Q: Let's start from the two sequences. The target is the beta-galactosidase trimerization domain-containing protein from Bifidobacterium: MRKLMGVWVEEIDALAPSETIDVHGDTVDAKGEIVASIIHREGAERLATYGGDEFYAGHSALTVNAYGKGKAYFVGTPLDETGMSAFMAPIIRDLDLKSLDTPEDVSLSVRYGDDGTRYAFLINNSAADKRLCLSELNGGTELLAGTVINDLIELKPYGVDVIALR
The starting binder is a 68-residue miniprotein: DDRRYIIPFMIIFVDEDSKRLNIRLIFADGDKPIVLQAEVPPDRSADEITKIVKDLVEEGKRRLGIKA

Predicted structure:
Amino acid sequence: MRKLMGVWVEEIDALAPSETIDVHGDTVDAKGEIVASIIHREGAERLATYGGDEFYAGHSALTVNAYGKGKAYFVGTPLDETGMSAFMAPIIRDLDLKSLDTPEDVSLSVRYGDDGTRYAFLINNSAADKRLCLSELNGGTELLAGTVINDLIELKPYGVDVIALR
Amino acid sequence: DDRRYIIPFMIIFVDEDSKRLNIRLIFADGDKPIVLQAEVPPDRSADEITKIVKDLVEEGKRRLGIKA
């Protein structure tokens, strides 16, 4: 578990029944309740920290660690509903797009623009023409051609397509 | 030697090859740890994954909060 998560749990602080603790990160602004785990990172990347003026303020509250062919996320305190949704949203978006049935040798990745627009990058890593239907991309706009995706996407050998998603 | 408690609230393991998630909530109820666990298969939608995680968290909160 310690190697999987890349953290070491030093202490667990029990909160009073109505007491909350602040959790702050780049994409998460939430409250936790009930308990707060105090950890030391040994390889995990920090996603959020505890706030307030307690001795554990500034310690990691949410972390992620690359392990094998996956990632292990640690959550040190029960987040409120808004915070849990914010924490899960990027994880789910990446999984949802990665679960799309792309042809062999076709890569799909997602990047966010400054205004929050999603950009799907499709790359044909082969010498063969590729055709794919990804309904999740329907309504998106091809960046160079301006064409709106309607089921079918064609990639030339070693071709790239970038689709802006609303 | 003082005992060190390893009681993370939640662990989510994401296998990026198989796109499976293993979700484990671990917390104390009195003197015993509670472990709630779900494995999300790769054919689940974003809405289904979100619901599974939220249901587990709400169950964990209910067990801890009911002890008021």
């Amino acid at each position: 578990m310690r190697k999987l998560m890349g953290v070491w749990v030093e202490e667990i602080d029990a909160l009073a029944p109505s007491e909350t603790i602040d959790v702050h990160g780049d994409t998460v602004d939430a409250k936790g309740e009930i308990v707060a785990s105090i950890i030391h990172r040994e390889g995990a990347e920090r996603l959020a920290t505890y706030g307030g003026d307690e001795f554990y303020a500034g310690h990691s509250a949410l972390t992620v660690n690359a392990y094998g062919k996956g990632k292990a996320y640690f959550v040190g305190t029960p987040l409120d509903e808004t915070g849990m949704s914010a924490f899960m949203a990027p994880i789910i978006r990446d999984l949802d797009l990665k679960s799309l049935d792309t042809p062999e040798d076709v890569s799909l990745s997602v990047r966010y623009g400054d205004d929050g627009t999603r950009y799907a990058f499709l790359i044909n890593n082969s010498a063969a023409d590729k055709r794919l239907c990804l309904s999740e991309l329907n309504g998106g706009t091809e960046l160079l051609a301006g064409t709106v995706i309607n089921d079918l996407i064609e990639l030339k050998p070693y071709g790239v397509d970038v689709i802006a998603l609303r | 030697d003082d005992r060190r408690y390893i009681i993370p609230f939640m662990i989510i393991f994401v296998d990026e090859d198989s796109k499976r998630l293993n979700i484990r909530l671990i917390f104390a109820d009195g003197d015993k740890p509670i472990v709630l666990q779900a494995e999300v298969p790769p054919d689940r939608s974003a809405d289904e994954i979100t619901k599974i995680v939220k249901d587990l968290v709400e169950e964990g909160k209910r067990r801890l909060g009911i002890k008021a």
Where does it sit?

A: The binder lays its first strand, residues 6 to 14, along the target strand holding Lys71, Tyr73 and Val75, and pairs backbone to backbone with it. Its second strand reaches the target's Leu95 and Lys98, and its helix lies near the target's Glu81, Met84, Met88 and Ile92. The site is largely nonpolar, with lysines at one end (Lys69, Lys71, Lys98) and acids at Glu33 and Glu81. Everything here, structures and binding effects alike, is computed; nothing has been measured.

Q: The first step is E16F/A46Q. Glu16, in the loop after strand one, pairs through its backbone with the target's Lys69, packs against Lys69 and Gly70, and forms a salt bridge with Lys98. Ala46, on the helix, packs against Ile92. Is the pair deleterious to binding of the target?

A: Yes, it is predicted to be deleterious, so the starting design remains the baseline. Neither new side chain is placed reliably, so there are no new contacts to read. Losing the charge match with Lys98 is one possible reason, but the two substitutions are not separated.

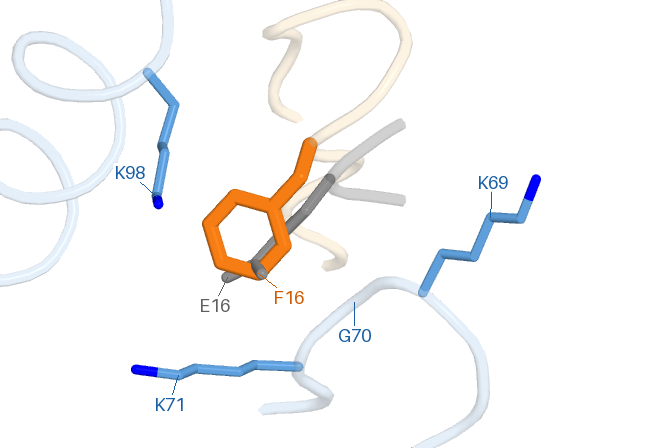
Close-up of E16F, old side chain gray and new one orange, with the target's Lys69, Gly70, Lys71 and Lys98 in blue. Here and below, any dashes link polar atoms that lie close in one sampled model; a bond that most other predictions lack is treated as absent in the text.

Q: Next is M10D/I12F, in the middle of strand one. Both residues pair through their backbones, Met10 with the target's Val75 and Ile12 with its Tyr73. Met10 also packs against Val75 and Met84, and Ile12 against Tyr73 and Met88. Estimate whether this improves, impairs or maintains binding.

A: It likely impairs binding, by the prediction, and the baseline stands. The model gives no dependable position for either new residue. An acid at position 10 would face nonpolar Val75 and Met84, which is a plausible cost, though the share due to Phe12 is unknown.

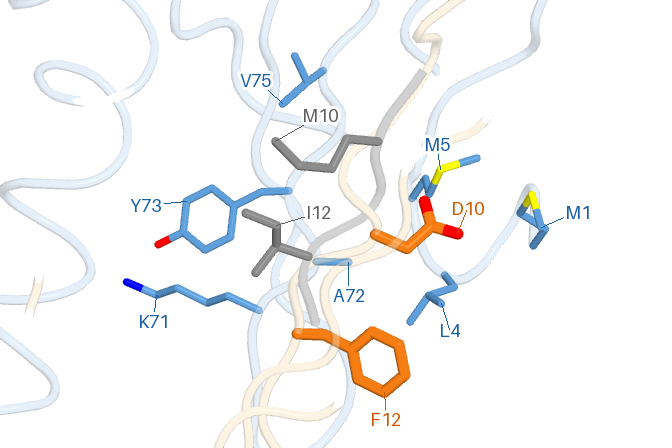
Close-up of M10D and I12F laid onto the earlier design's pose, with the target's Met1, Leu4, Met5, Lys71, Ala72, Tyr73 and Val75.

Q: Now R4E/I11F/E16R. Arg4 has no steady contact with the target, Ile11 packs against its Met1 and Met5, and Glu16 has the Lys69 and Lys98 contacts already described. Is this variant predicted to bind the target more strongly?

A: No, it is predicted to bind more weakly, and the baseline is unchanged. Again the new side chains cannot be placed with confidence. Arg16 would swap an attraction to Lys98 for a repulsion, in a corner that also holds Lys69 and Lys71. That probably contributes, but three substitutions arrive together.

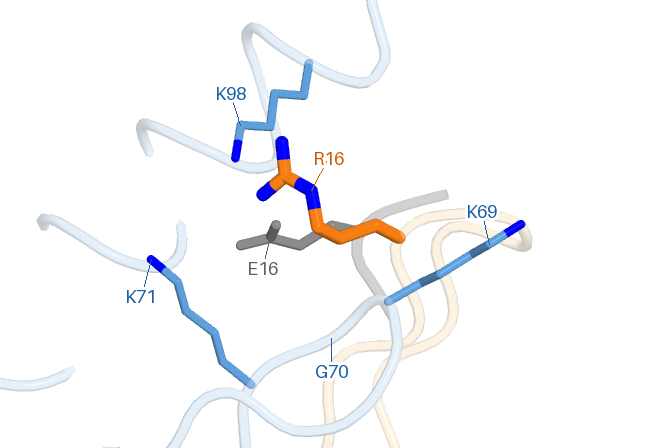
Close-up of E16R laid onto the earlier design's pose, with the target's Lys69, Gly70, Lys71 and Lys98.

Q: The next step is L25F/K54M. Leu25, on strand two, has no steady target contact. Lys54, on the helix, packs against the target's Glu81, forms a salt bridge with it, and hydrogen-bonds to Ser85. Is this deleterious?

A: No, it is predicted to be advantageous, and the pair enters the baseline. Phe25 now packs against the target's Pro78, while Met54 touches Glu81 and Met84. The salt bridge is gone, so the likely compensation is added nonpolar contact, from either residue or both.

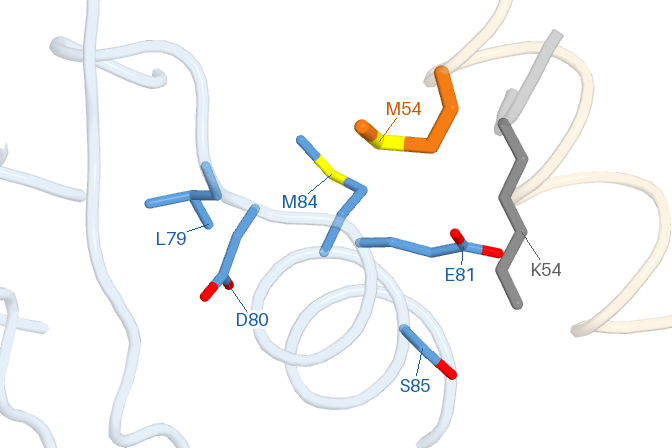
Close-up of K54M with the target's Leu79, Asp80, Glu81, Met84 and Ser85.

Q: Then F13T/V14F on strand one. Phe13 packs against the target's Leu4 and Ala72. Val14 pairs through its backbone with Lys71 and packs against Tyr73 and Leu95. What is the estimate: improved, impaired or maintained?

A: Likely impaired, and by a large predicted margin, so the baseline holds. Neither replacement has a trustworthy placement. Threonine is smaller and more polar than the phenylalanine it replaces beside Leu4, while Phe14 is much bulkier than valine. Either could be at fault.

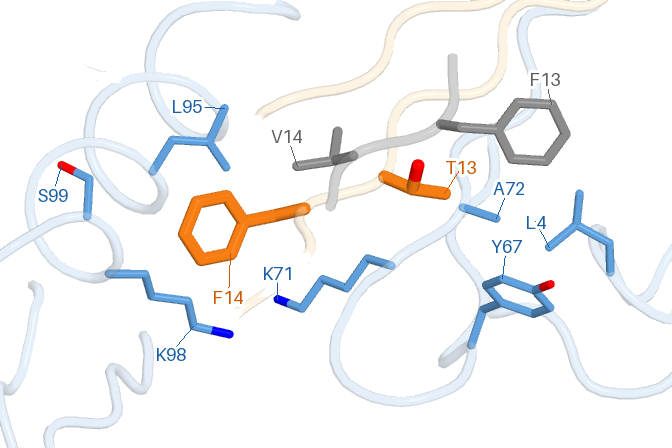
Close-up of F13T and V14F with the target's Leu4, Tyr67, Lys71, Ala72, Leu95, Lys98 and Ser99.

Q: Next comes Y5R/F9Y/E16F/T50V. Tyr5 has no steady contact. Phe9 packs against the target's Met1 and Phe74, and Thr50 against its Ser85. Glu16 keeps its backbone pairing with Lys69, packs against Gly70, Lys71 and Leu95, and forms salt bridges with Lys71 and Lys98. Does the variant appear to bind more strongly?

A: Yes, it is predicted to bind more strongly, and all four substitutions are carried forward. Phe16 spreads over Gly70, Lys71, Asp94, Leu95 and Lys98, though the salt bridges and the backbone bond to Lys69 are no longer seen. Val50 adds Met88, Tyr9 keeps its contacts, and Arg5 has none that are steady. Broader nonpolar contact is the likely theme. E16F also appears in the losing first step, so its own effect remains open.

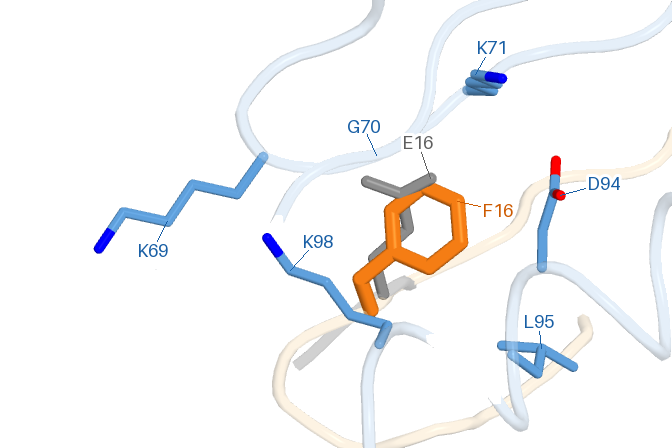
Close-up of E16F with the target's Lys69, Gly70, Lys71, Asp94, Leu95 and Lys98.

Q: Now I7H/P42A. Ile7, on strand one, packs against the target's Ile12; Pro42, in a loop, has no steady contact. Is this deleterious?

A: No, it is predicted to be neutral, and the baseline is kept. His7 still packs against Ile12 and adds Val9, while Ala42 makes only marginal contact with Leu95. Histidine seems able to fill isoleucine's place here, which would fit so small a change.

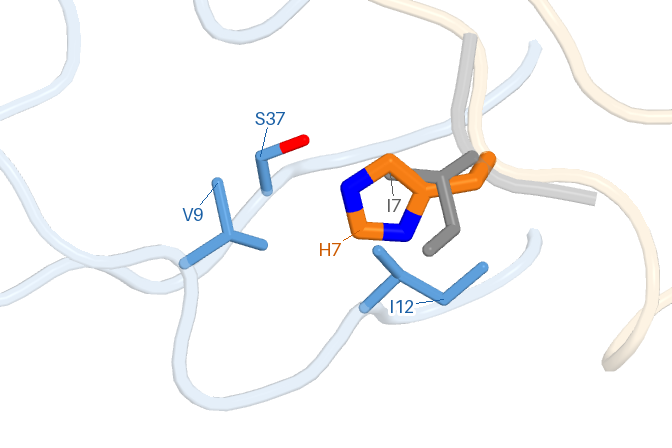
Close-up of I7H with the target's Val9, Ile12 and Ser37.

Q: Next, L21I/D47E. Leu21, on strand two, packs against the target's Leu95, and Asp47, on the helix, has no steady contact. Improve, impair or maintain?

A: It likely maintains binding, according to the prediction, so the baseline does not move. Ile21 still packs against Leu95 and Glu47 remains without a steady contact. Both exchanges preserve the chemistry, nonpolar for nonpolar and acid for acid.

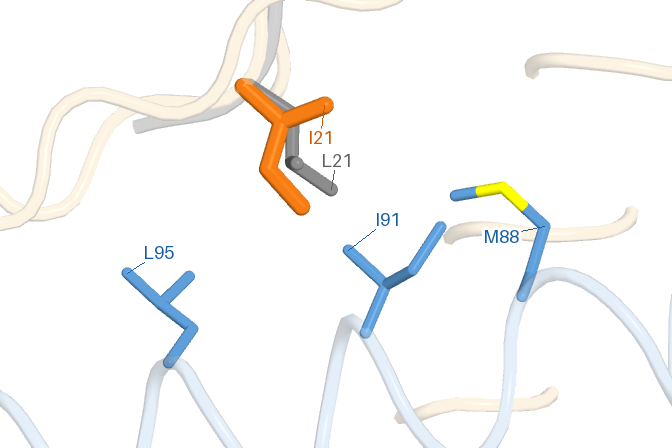
Close-up of L21I with the target's Met88, Ile91 and Leu95.

Q: The following step is I12L/D17E/L21I. Ile12 keeps its backbone pairing with the target's Tyr73 and packs against Met88. Asp17, in the loop, forms a salt bridge with Lys69, and Leu21 packs against Leu95. Is stronger binding predicted?

A: No, the variant is predicted to bind more weakly and is set aside. Yet Leu12 keeps the pairing and touches Tyr73, Phe87 and Met88, Glu17 keeps its salt bridge, and Ile21 still meets Leu95. The contacts do not explain the loss.

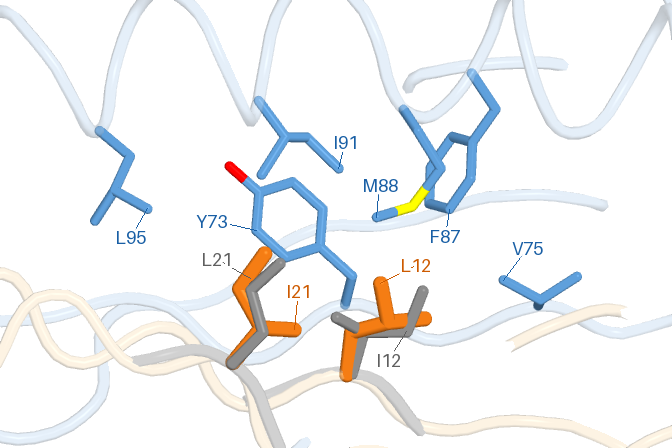
Close-up of I12L and L21I with the target's Tyr73, Val75, Phe87, Met88, Ile91 and Leu95.

Q: Now I7M/Y9L/F13R/V53W. Ile7 packs against the target's Ile12, Tyr9 against Met1 and Phe74, Phe13 against Leu4, Tyr67 and Ala72, and Val53, on the helix, against Met84. Is the set deleterious?

A: Yes, it is predicted to be strongly deleterious, and the baseline stays. Met7 and Trp53 keep their predecessors' contacts, and Leu9 loses Met1. Arg13 gives up Leu4 and Tyr67 for a faint touch on Lys71 and Ala72. Putting a positive charge near Lys71 in place of an aromatic ring is a likely cost, though four substitutions share the result.

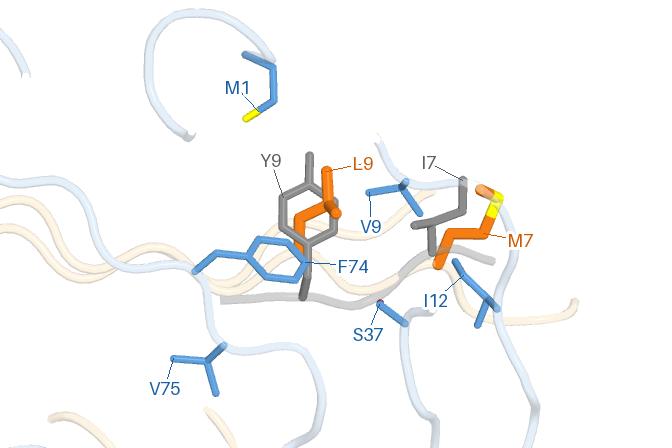
Close-up of I7M and Y9L with the target's Met1, Val9, Ile12, Ser37, Phe74 and Val75.

Q: Next, V14F/F16V. Val14 pairs with the target's Lys71 and packs against Tyr73 and Leu95; Phe16 covers Gly70, Lys71, Asp94, Leu95 and Lys98. What is the estimate?

A: It likely impairs binding, with a large predicted drop, and the baseline is retained. Phe14 keeps the backbone pairing but trades Tyr73 for Lys98. Val16 touches only Lys69, probably because it is too small to cover what phenylalanine covers. The two effects cannot be told apart.

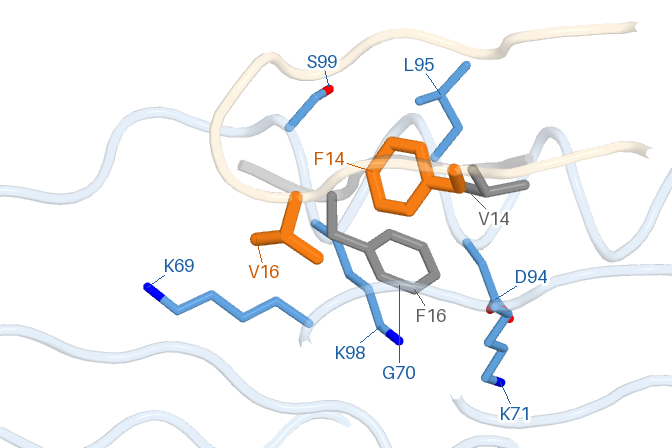
Close-up of V14F and F16V with the target's Lys69, Gly70, Lys71, Asp94, Leu95, Lys98 and Ser99.

Q: Then I7H/P8I, neighbors on strand one. Ile7 packs against the target's Ile12, and Pro8 against its Val35. Does this variant appear to bind more strongly?

A: Yes, stronger binding is predicted, and both substitutions join the baseline. His7 packs against Val9 and Ile12 and hydrogen-bonds to Ser37. Ile8 reaches Ile34, Val35 and Pro78. Since I7H is about neutral alongside P42A, the larger nonpolar surface of Ile8 may matter here, but P8I is not tested alone.

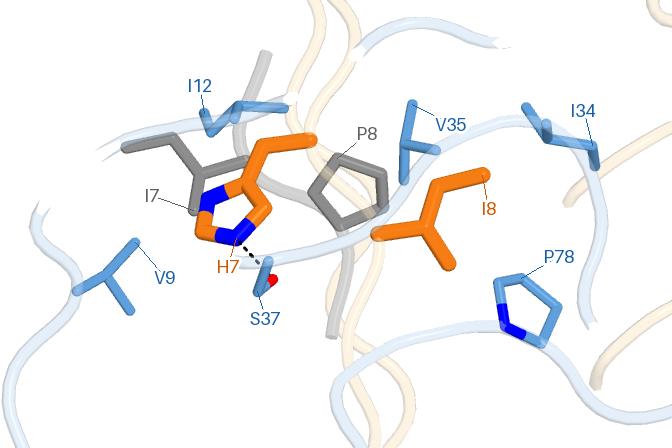
Close-up of I7H and P8I with the target's Val9, Ile12, Ile34, Val35, Ser37 and Pro78.

Q: Now I8P/F13Q. Ile8 has the three contacts just named, and Phe13 packs against the target's Leu4 and Ala72. Deleterious?

A: Yes, predicted deleterious, so the baseline is unchanged. Pro8 keeps only Val35 and Gln13 only Leu4. Elsewhere, Arg5 loses a salt bridge with Glu11 and His7 its bond to Ser37. Less nonpolar contact at both positions is the likely reason.

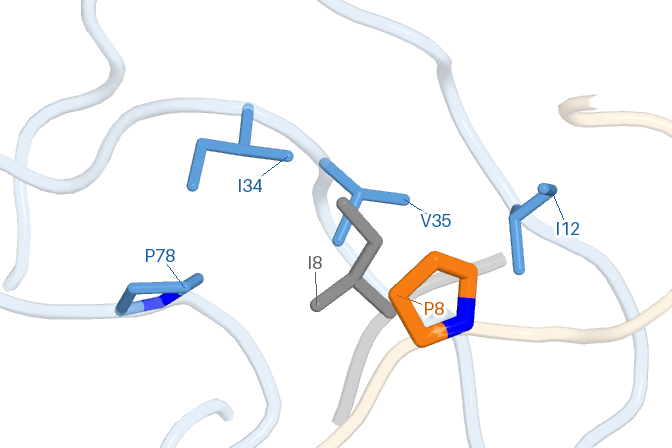
Close-up of I8P with the target's Ile12, Ile34, Val35 and Pro78.

Q: Next is K61R/I66F. Lys61, late in the helix, forms a salt bridge with the target's Glu33 and packs against Ile34, which Ile66 also touches from the loop beyond. Improve, impair or maintain?

A: It likely impairs binding, on this prediction, and the baseline stands. Arg61 keeps the salt bridge but loses Ile34, and Phe66 still packs there. Nearby, Ile8 also loses Ile34, and His7 loses Val9 and its bond to Ser37. Crowding by the larger phenylalanine is possible, not established.

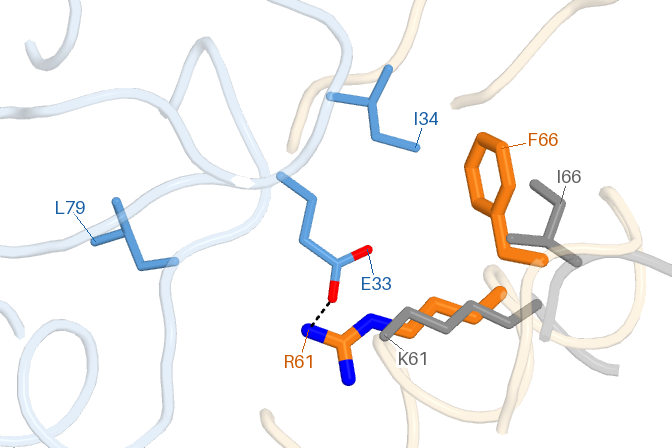
Close-up of K61R and I66F with the target's Glu33, Ile34 and Leu79.

Q: The next step is I12L/V53I/V57L. Ile12 pairs with the target's Tyr73 and packs against Tyr73, Phe87 and Met88. On the helix, Val53 packs against Met84 and Val57 has no steady contact. Is stronger binding predicted?

A: Yes, it is predicted to bind more strongly, and the trio becomes part of the baseline. Leu12 keeps the pairing and exchanges Phe87 for Ile91, Ile53 adds Met88, and Leu57 gains Pro78. Larger nonpolar side chains on the helix are a likely help. I12L also occurs in a losing step, so it earns no separate credit.

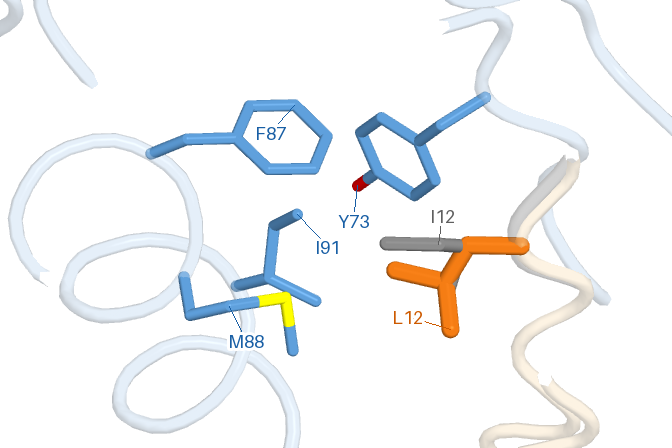
Close-up of I12L with the target's Tyr73, Phe87, Met88 and Ile91.

Q: And R5L/I11L/V14T? Arg5 forms a salt bridge with the target's Glu11, Ile11 packs against Met5, and Val14 pairs with Lys71 and packs against Tyr73 and Leu95. Is this deleterious?

A: No, it is predicted to be neutral, and the baseline is kept. Leu5 swaps the salt bridge for packing on Ile12, and Leu11 touches Met1, Met5 and Phe74. Thr14 keeps the pairing and Leu95, loses Tyr73, and adds a side-chain hydrogen bond to Lys71's backbone. Gains and losses probably offset each other.

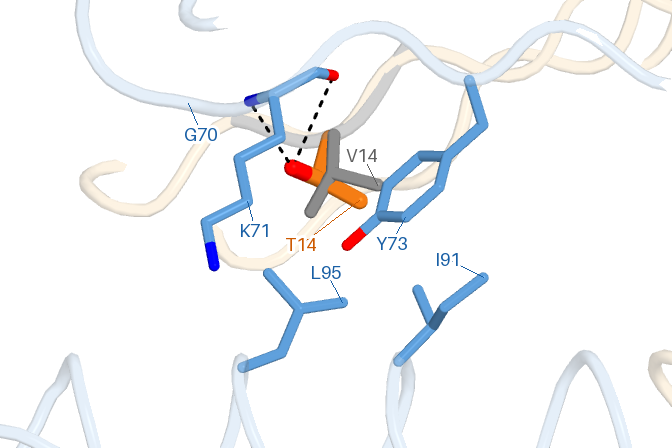
Close-up of V14T with the target's Gly70, Lys71, Tyr73, Ile91 and Leu95.

Q: Which design is the best overall?

A: It is the baseline set by I12L/V53I/V57L, predicted to bind far better than the start: DDRRRIHIYMILFVDFDSKRLNIRFIFADGDKPIVLQAEVPPDRSADEIVKIIMDLLEEGKRRLGIKA

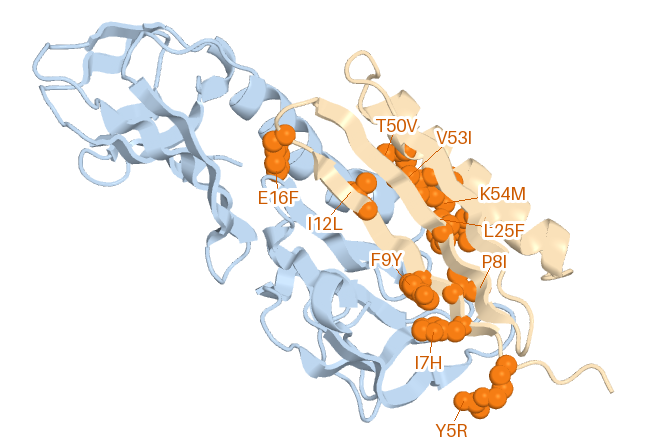
The whole final complex, target pale blue and binder pale orange, with the side chains that differ from the start shown as orange spheres.

Q: So what does this target want from a binder?

A: The predictions favor a first strand that pairs with Lys71, Tyr73 and Val75 through binder positions 14, 12 and 10. Position 14 suits a small side chain: valine and threonine are tolerated, while both steps with phenylalanine fall sharply, each alongside another change. Position 13 favors phenylalanine against Leu4 and Ala72; threonine, arginine and glutamine all appear in losing steps, never alone. Position 12 suits isoleucine or leucine, and position 10 a nonpolar residue such as methionine.

At position 8, isoleucine looks better than proline in both directions tried, though always with a partner. Position 7 accepts histidine, which can reach Ser37. Position 16 does well with a broad phenylalanine over Leu95 and the lysines, despite one losing step; arginine and valine fare poorly in company. Position 21 needs only a branched nonpolar residue for Leu95.

On the helix, positions 50, 53, 54 and 57 favor nonpolar side chains facing Met84, Met88 and Pro78, and Lys61 answers Glu33. What to avoid, on these predictions, is charge against the nonpolar strand, extra positive charge beside the lysines, and bulk at position 14. The binder's Glu58 still sits near Glu33, a like-charge contact that no step tests.